# Side-chain swaps in a minibinder against a Monosporascus protein

The target is a heterokaryon incompatibility domain-containing protein from Monosporascus.

Target sequence: MPQGFQHVPLKLDRGIRVLDLLPSRKRGAPLQCKTREVRLGGRKVRYEALSYVWGARTGDCPIVCNDQELLVTPSCRDALIQLRRSFRIRTLWIDAICIDQSDSGAPERNEQVMLMGLIYHNATRVWKIISMLTKAGRSS

Starting minibinder, 79 residues: QKVKVEPVTDSDAPTEEEIKKTIEKVKKVFPDAKLVNKFFRKDGKGAVVLNFAIKKNGLYSPLNPSDEEAEKLKKLLSQ

All structures and binding changes here come from computational predictions of the interface, not from measurements.

1. For the P7I, V48A, A70V mutant, we'd expect binding to be weaker than the starting design's. Binder Pro7, in strand 1, originally rests against target Trp127. Binder Val48 in strand 3 has no consistent contact, and Ala70 in helix 2 only grazes target Trp54 and Gly55. The mutant cannot be placed reliably, so the cause is unresolved, and the starting design remains the running best.

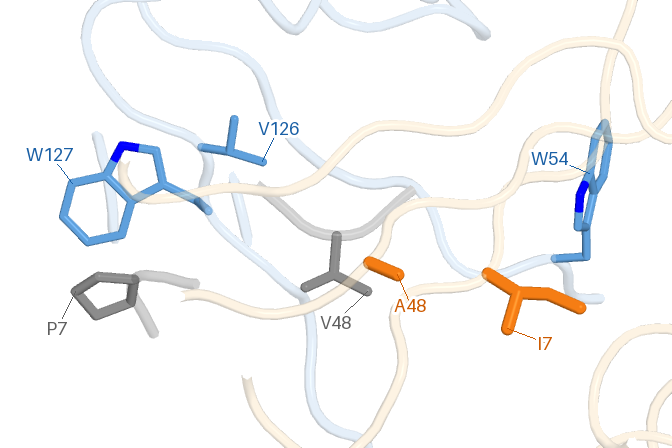
P7I and V48A overlaid on the earlier pose, with old side chains gray, new ones orange, and target Trp54, Val126 and Trp127 blue. Dashes in these pictures mark polar contacts in a single prediction; the text follows the consensus of the predictions, so the two can differ.

2. Our model suggests that Q1F with Y60W hinders recognition of the target. Binder Tyr60, in strand 4, lies against target Val113 and hydrogen-bonds through its backbone to Asn110, while the binder's terminal Gln1 makes only glancing contact. The larger tryptophan may fit poorly, but no dependable pose emerges to separate the swaps.

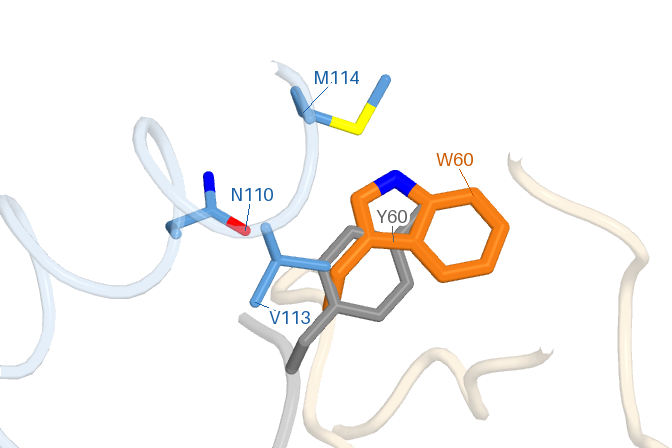
Y60W beside target Asn110, Val113 and Met114.

3. With F40H, the complex is predicted to form more readily. Binder Phe40, in a loop, has no lasting target contact, whereas His40 makes a backbone hydrogen bond to target His121, which binder Lys42 now also touches. Since the bond uses the backbone, histidine probably helps by changing how the loop sits. F40H is carried forward.

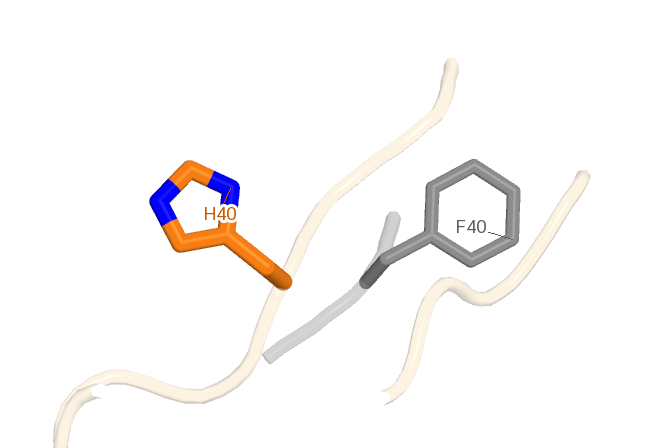
F40H, with no target residue near enough to draw.

4. Predicted binding with S61T, P62L and K74E improves. In binder strand 4, Thr61 keeps serine's hydrogen bond to target Arg109. Binder Pro62 touches target Arg109 and Val113, while its replacement reaches Arg57, Asp95, Val113 and Met116. In helix 2, binder position 74 loosens its contact with target Thr134. The longer nonpolar reach of leucine is a plausible cause, though it is not tested alone. All three swaps are kept.

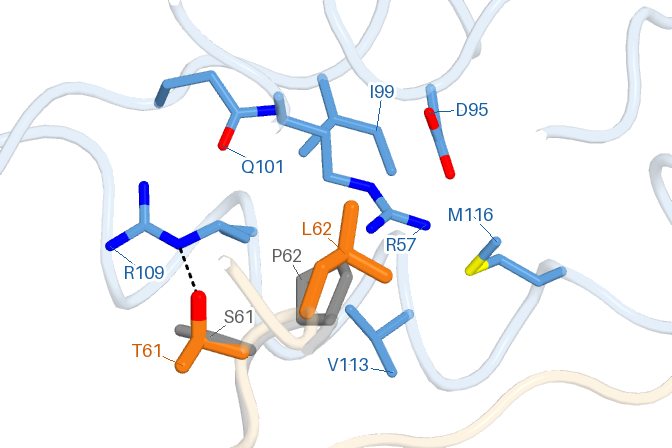
P62L and S61T among target Arg57, Asp95, Arg109, Val113 and Met116.

5. The K42F, Y60D, L63P combination severely compromises predicted affinity. In the running best, binder Lys42 meets target His121, binder Tyr60 covers target Val113 and Met114, and binder loop residue Leu63 touches target Trp54 and bonds through its backbone to Arg57. The mutant has no reliable pose. Aspartate may suit the nonpolar patch poorly, and proline may distort the loop.

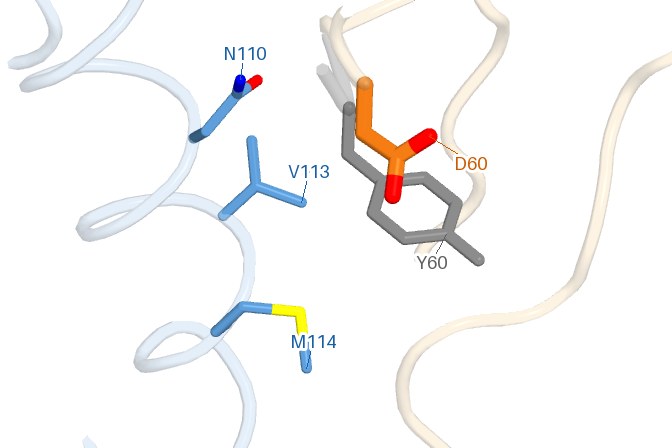
Y60D beside target Asn110, Val113 and Met114.

6. Modelled binding under L73F is impaired. Both side chains at this binder helix 2 position lie against target Trp54. However, binder Phe52 loses its contact with that tryptophan, and the salt bridge from binder Glu6 to target Lys128 disappears. The bulkier ring may unsettle the packing around Trp54.

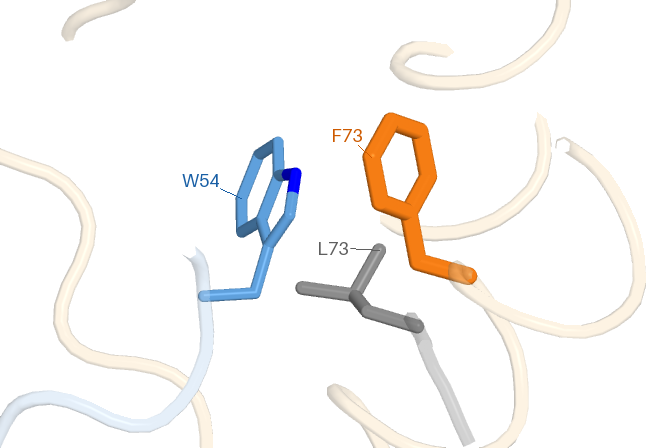
L73F next to target Trp54.

7. For the P7Y, N64Y, L77I mutant, we'd expect binding to be much weaker than the running best's. Each swap alters a contact: binder Pro7 with target Trp127, binder loop residue Asn64 with the backbone of target Arg57, and binder helix 2 residue Leu77 with target Trp54. Tyrosine is probably too long to reproduce asparagine's hydrogen bond, but without a trustworthy pose no single swap can be blamed.

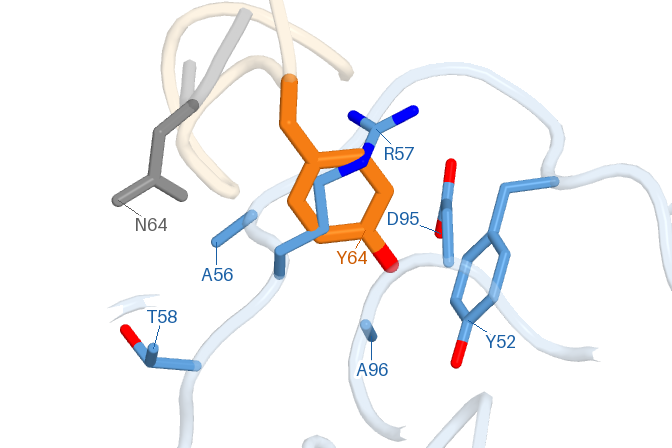
N64Y overlaid on the earlier pose, near target Ala56, Arg57, Thr58 and Asp95.

8. Our model suggests that A70Q has little effect on recognition. Where binder Ala70 only brushes the target, glutamine lies against target Trp54 and hydrogen-bonds to its backbone. Binder Val49 gains contact with target Ser51, while binder Val3 loses target Asp78. The gains and loss may cancel, and the swap is not kept.

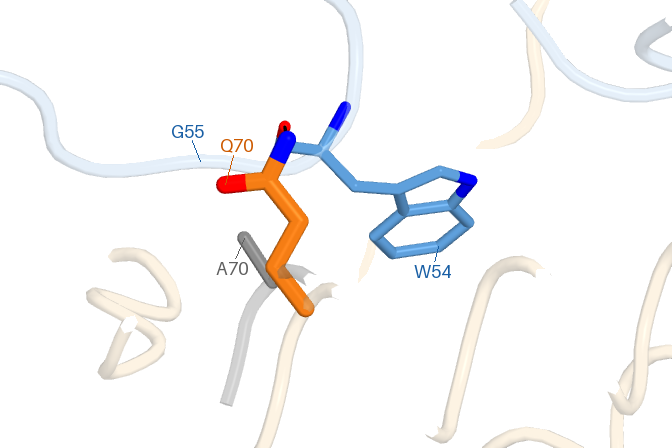
A70Q beside target Trp54 and Gly55.

9. With L63F, the complex is predicted to form less readily. Binder Phe63 still touches target Trp54 but lacks leucine's backbone hydrogen bond to target Arg57. Binder Pro65 also leaves target Gly55, although binder Leu62 picks up target Ile99. Fitting the ring seems to shift the loop at the expense of a useful bond.

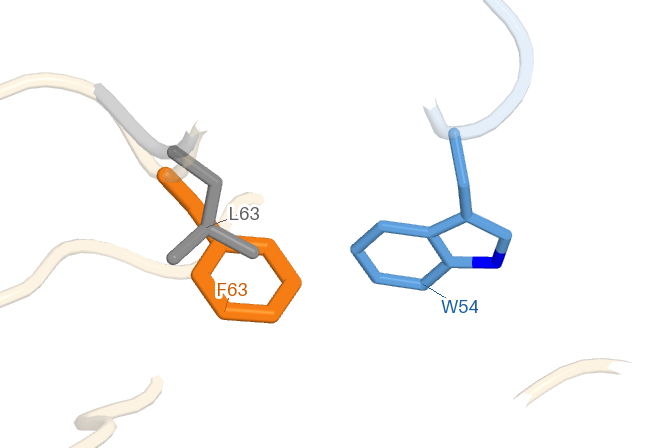
L63F next to target Trp54.

10. Predicted binding with K28E holds. Neither lysine nor glutamate at this position in binder helix 1 makes a persistent target contact, which fits the indifference to a reversed charge. The running best keeps Lys28.

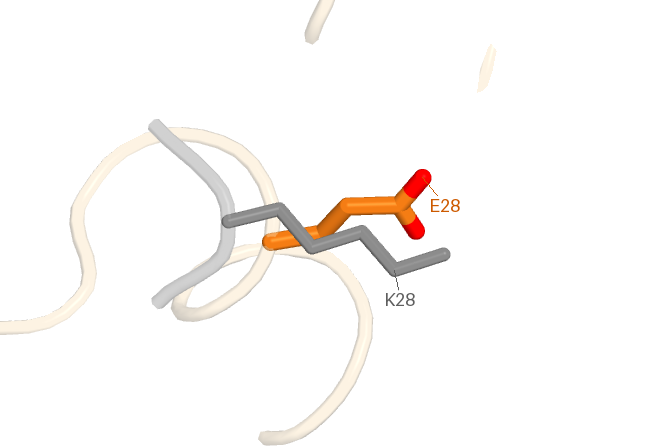
K28E, with no target residue within drawing range.

11. The E6M, Y60E, A70H combination sharply reduces predicted affinity. Binder Glu6, in strand 1, pairs backbones with target Lys128 and forms a salt bridge to it, which methionine cannot supply. Binder Glu60 would bring charge toward target Val113 and Met114, and binder His70 would add bulk near target Trp54. Any of these could matter, as the mutant's placement is uncertain.

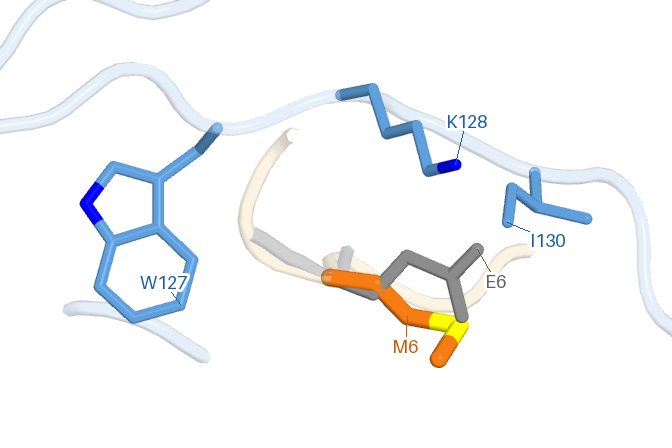
E6M beside target Trp127, Lys128 and Ile130.

12. Modelled binding under Q1E, K2Y and N51M is greatly impaired. In the running best, binder Gln1 hydrogen-bonds to target Arg27 and Gln82, binder Lys2 pairs backbones with target Met132, and binder Asn51 in strand 3 touches target Met116. The first two swaps make the terminus more negative near target Asp78, a possible penalty, but there is no credible pose to check it against.

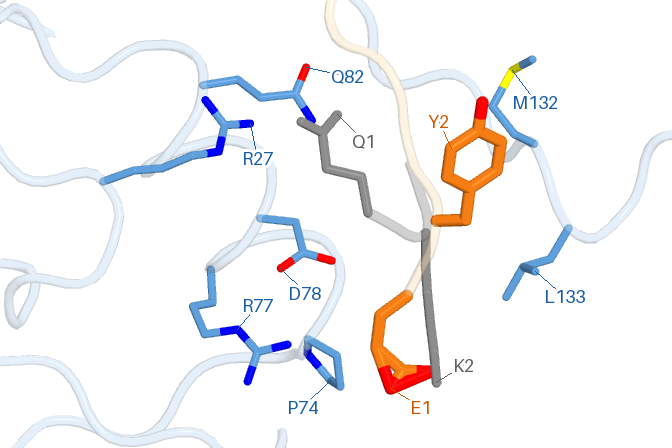
K2Y and Q1E near target Arg27, Asp78, Gln82, Met132 and Leu133.

13. For the V5I, L63F, N64G mutant, we'd expect binding to be far weaker than the running best's. Binder Val5, in strand 1, nestles among target Ala79, Gln82, Leu83 and Trp127, and the mutant's contacts cannot be assigned. L63F is already unfavorable alone. The further decline may reflect crowding by isoleucine, or glycine's removal of the side chain that bonds to target Arg57.

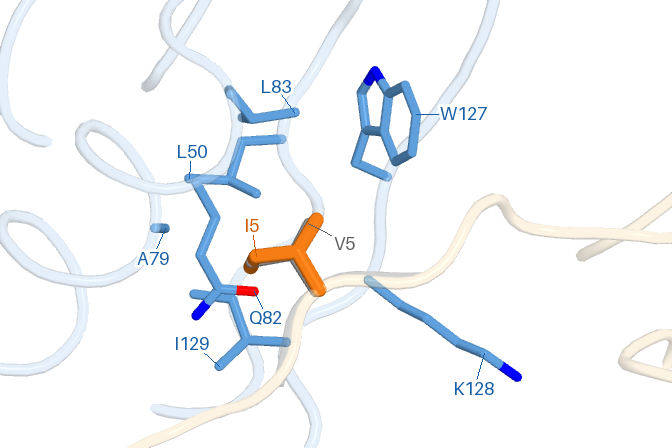
V5I among target Ala79, Gln82, Leu83, Trp127 and Ile129.

14. Our model suggests that P14M with K28E greatly enhances recognition. Neither binder position, 14 in a loop or 28 in helix 1, steadily touches the target before or after. Elsewhere, binder Gly58 and Tyr60 gain backbone hydrogen bonds to target Asn110 and Arg109, respectively, and binder Val49 meets target Ser51. Binder Val8, Asn37 and Leu59 each lose some packing. K28E is neutral alone, which points to P14M or the pairing, although direct contacts do not explain the gain. Both swaps are carried forward.

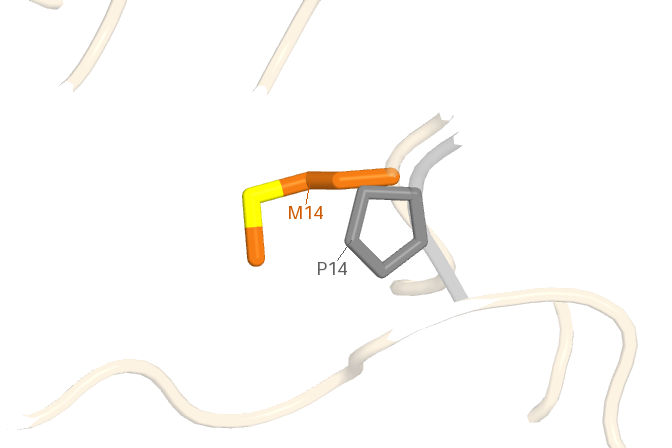
P14M, with no target residue close enough to show.

15. With Q1N, N37S and P65W, the complex is predicted to form less readily. Binder Trp65, in a loop, keeps proline's contact with target Gly55 and adds packing against Trp54 and a backbone bond to Ala56. However, binder Ser37 in strand 2 lacks asparagine's hydrogen bond to target Gly117, and binder Asn1 stays marginal. The binder also loses its Glu6 salt bridge, its Leu62 contact with target Met116 and its Asn64 bond to target Thr58. These losses appear to outweigh the additions.

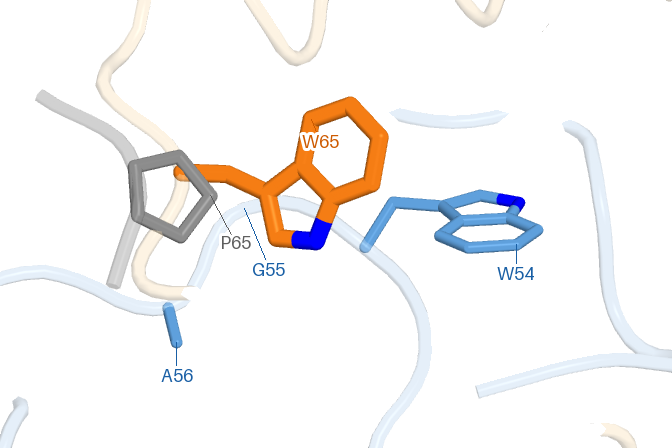
P65W beside target Trp54, Gly55 and Ala56.

16. Predicted binding with Q1K, V3R and Y60E worsens markedly. Binder Lys1 gains contact with target Leu133. In strand 1, binder Arg3 keeps the backbone bond to target Gln82 but trades valine's contacts with Ser75 and Asp78 for Ile130. Binder Glu60 only skims target Asn110, losing tyrosine's backbone bonds and its packing against target Val113. Charged side chains seem ill suited to positions 3 and 60, though their effects are not separated.

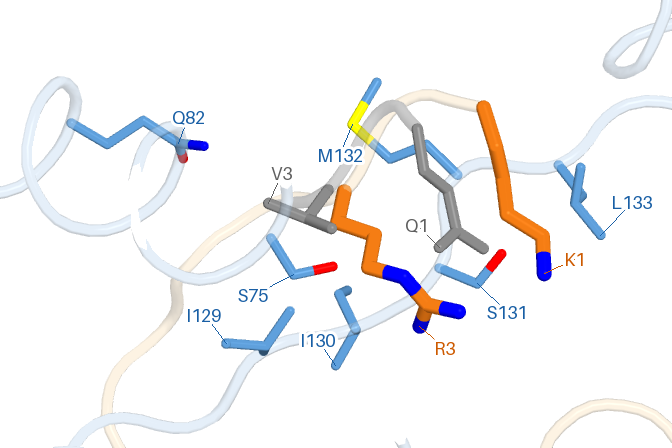
V3R and Q1K near target Ser75, Gln82, Ile129, Ile130 and Leu133.

17. The P7I, N37L, F39E combination heavily compromises predicted affinity. Binder Phe39, in strand 2, ordinarily sits against target Tyr120, His121 and Val126, a largely aromatic and nonpolar surface that probably disfavors glutamate. Binder Leu37 cannot make asparagine's side-chain hydrogen bond, and P7I alters the partner of target Trp127. No convincing pose is available to distinguish these effects.

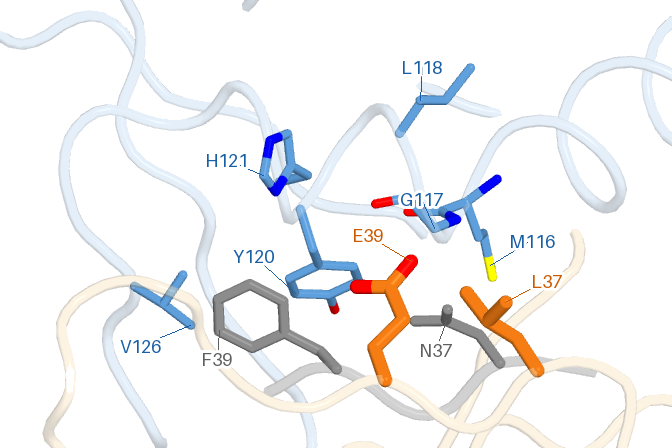
N37L and F39E overlaid on the earlier pose, near target Met116, Gly117, Tyr120, His121 and Val126.

18. Modelled binding under V5I, Y60S and E74K is impaired. Binder Ile5 adds contact with target Ile129 but loses the backbone bond to Gln82. Binder Ser60 keeps its backbone bond to target Asn110 while giving up the one to Arg109 and the packing against Asn110 and Val113. Binder Lys74 now touches target Trp54. Serine is probably too small to replace the ring, though the other swaps may contribute.

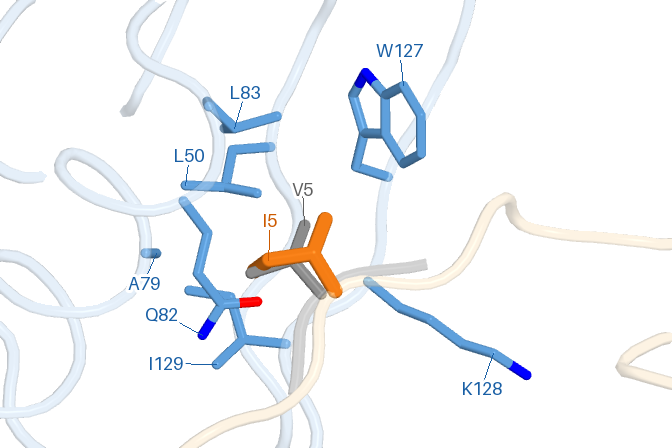
V5I surrounded by target Leu50, Ala79, Gln82, Leu83, Trp127 and Ile129.

19. For the T22I, L59K, E74K mutant, we'd expect binding to be stronger than the running best's. Binder position 22 in helix 1 still meets target Trp54, and binder position 59 in strand 4 still meets target Ala106. Binder Lys74 is peripheral, and binder Leu62 loses target Met116, so the contacts offer little explanation. Isoleucine may suit the tryptophan better than polar threonine does, and lysine at 59 may complement nearby target Asp103. All three swaps are kept.

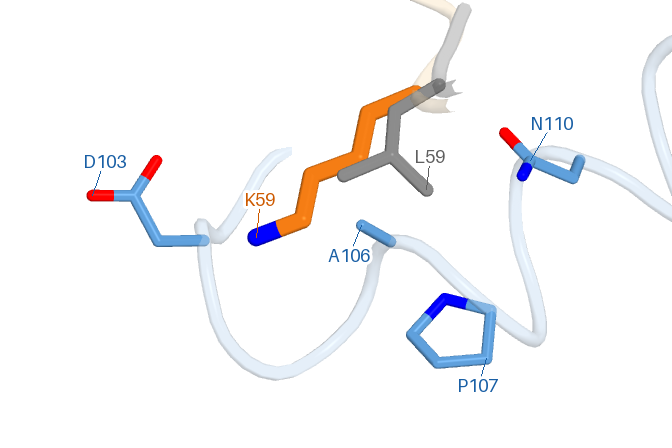
L59K near target Asp103, Ala106, Pro107 and Asn110.

This last mutant is the best design overall, with a confidently modelled interface and far stronger predicted binding than the start. It carries P14M, T22I, K28E, F40H, L59K, S61T and P62L, with position 74 back at lysine.

Final sequence: QKVKVEPVTDSDAMTEEEIKKIIEKVKEVFPDAKLVNKFHRKDGKGAVVLNFAIKKNGKYTLLNPSDEEAEKLKKLLSQ

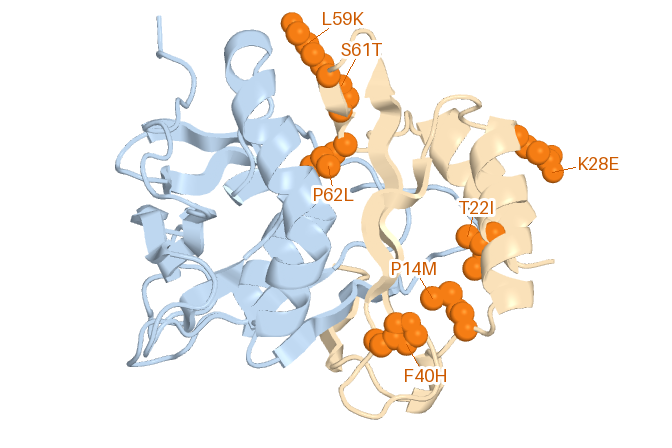
The final complex, with the target pale blue, the binder pale orange, and side chains that differ from the start as orange spheres.

The predictions favor a binder whose residues 2 to 8 pair backbones with the target from Met132 to Val126. Compact nonpolar side chains suit this stretch, namely binder Val3, Val5 and Pro7, with acidic Glu6 and Asp12 beside target Lys128. Along the target surface from Arg109 to His121, they favor aromatic binder residues at 39 and 60 and a hydrogen-bonding asparagine at 37. Every replacement of binder Tyr60 fares worse, especially the acidic ones, though each comes with other swaps.

Around target Trp54, the favored arrangement is a nonpolar cluster of binder Ile22, Val26, Phe52, Leu73 and Leu77. Nearby, binder Leu62 supplies packing, while Leu63 and Asn64 hydrogen-bond to target Arg57. Binder His40 and the Met14 and Glu28 pair are also favored, apparently indirectly. The predictions argue against phenylalanine at binder positions 63 and 73 and, less directly, against charge at 3, 39 or 60 and extra packing gained at the cost of existing hydrogen bonds.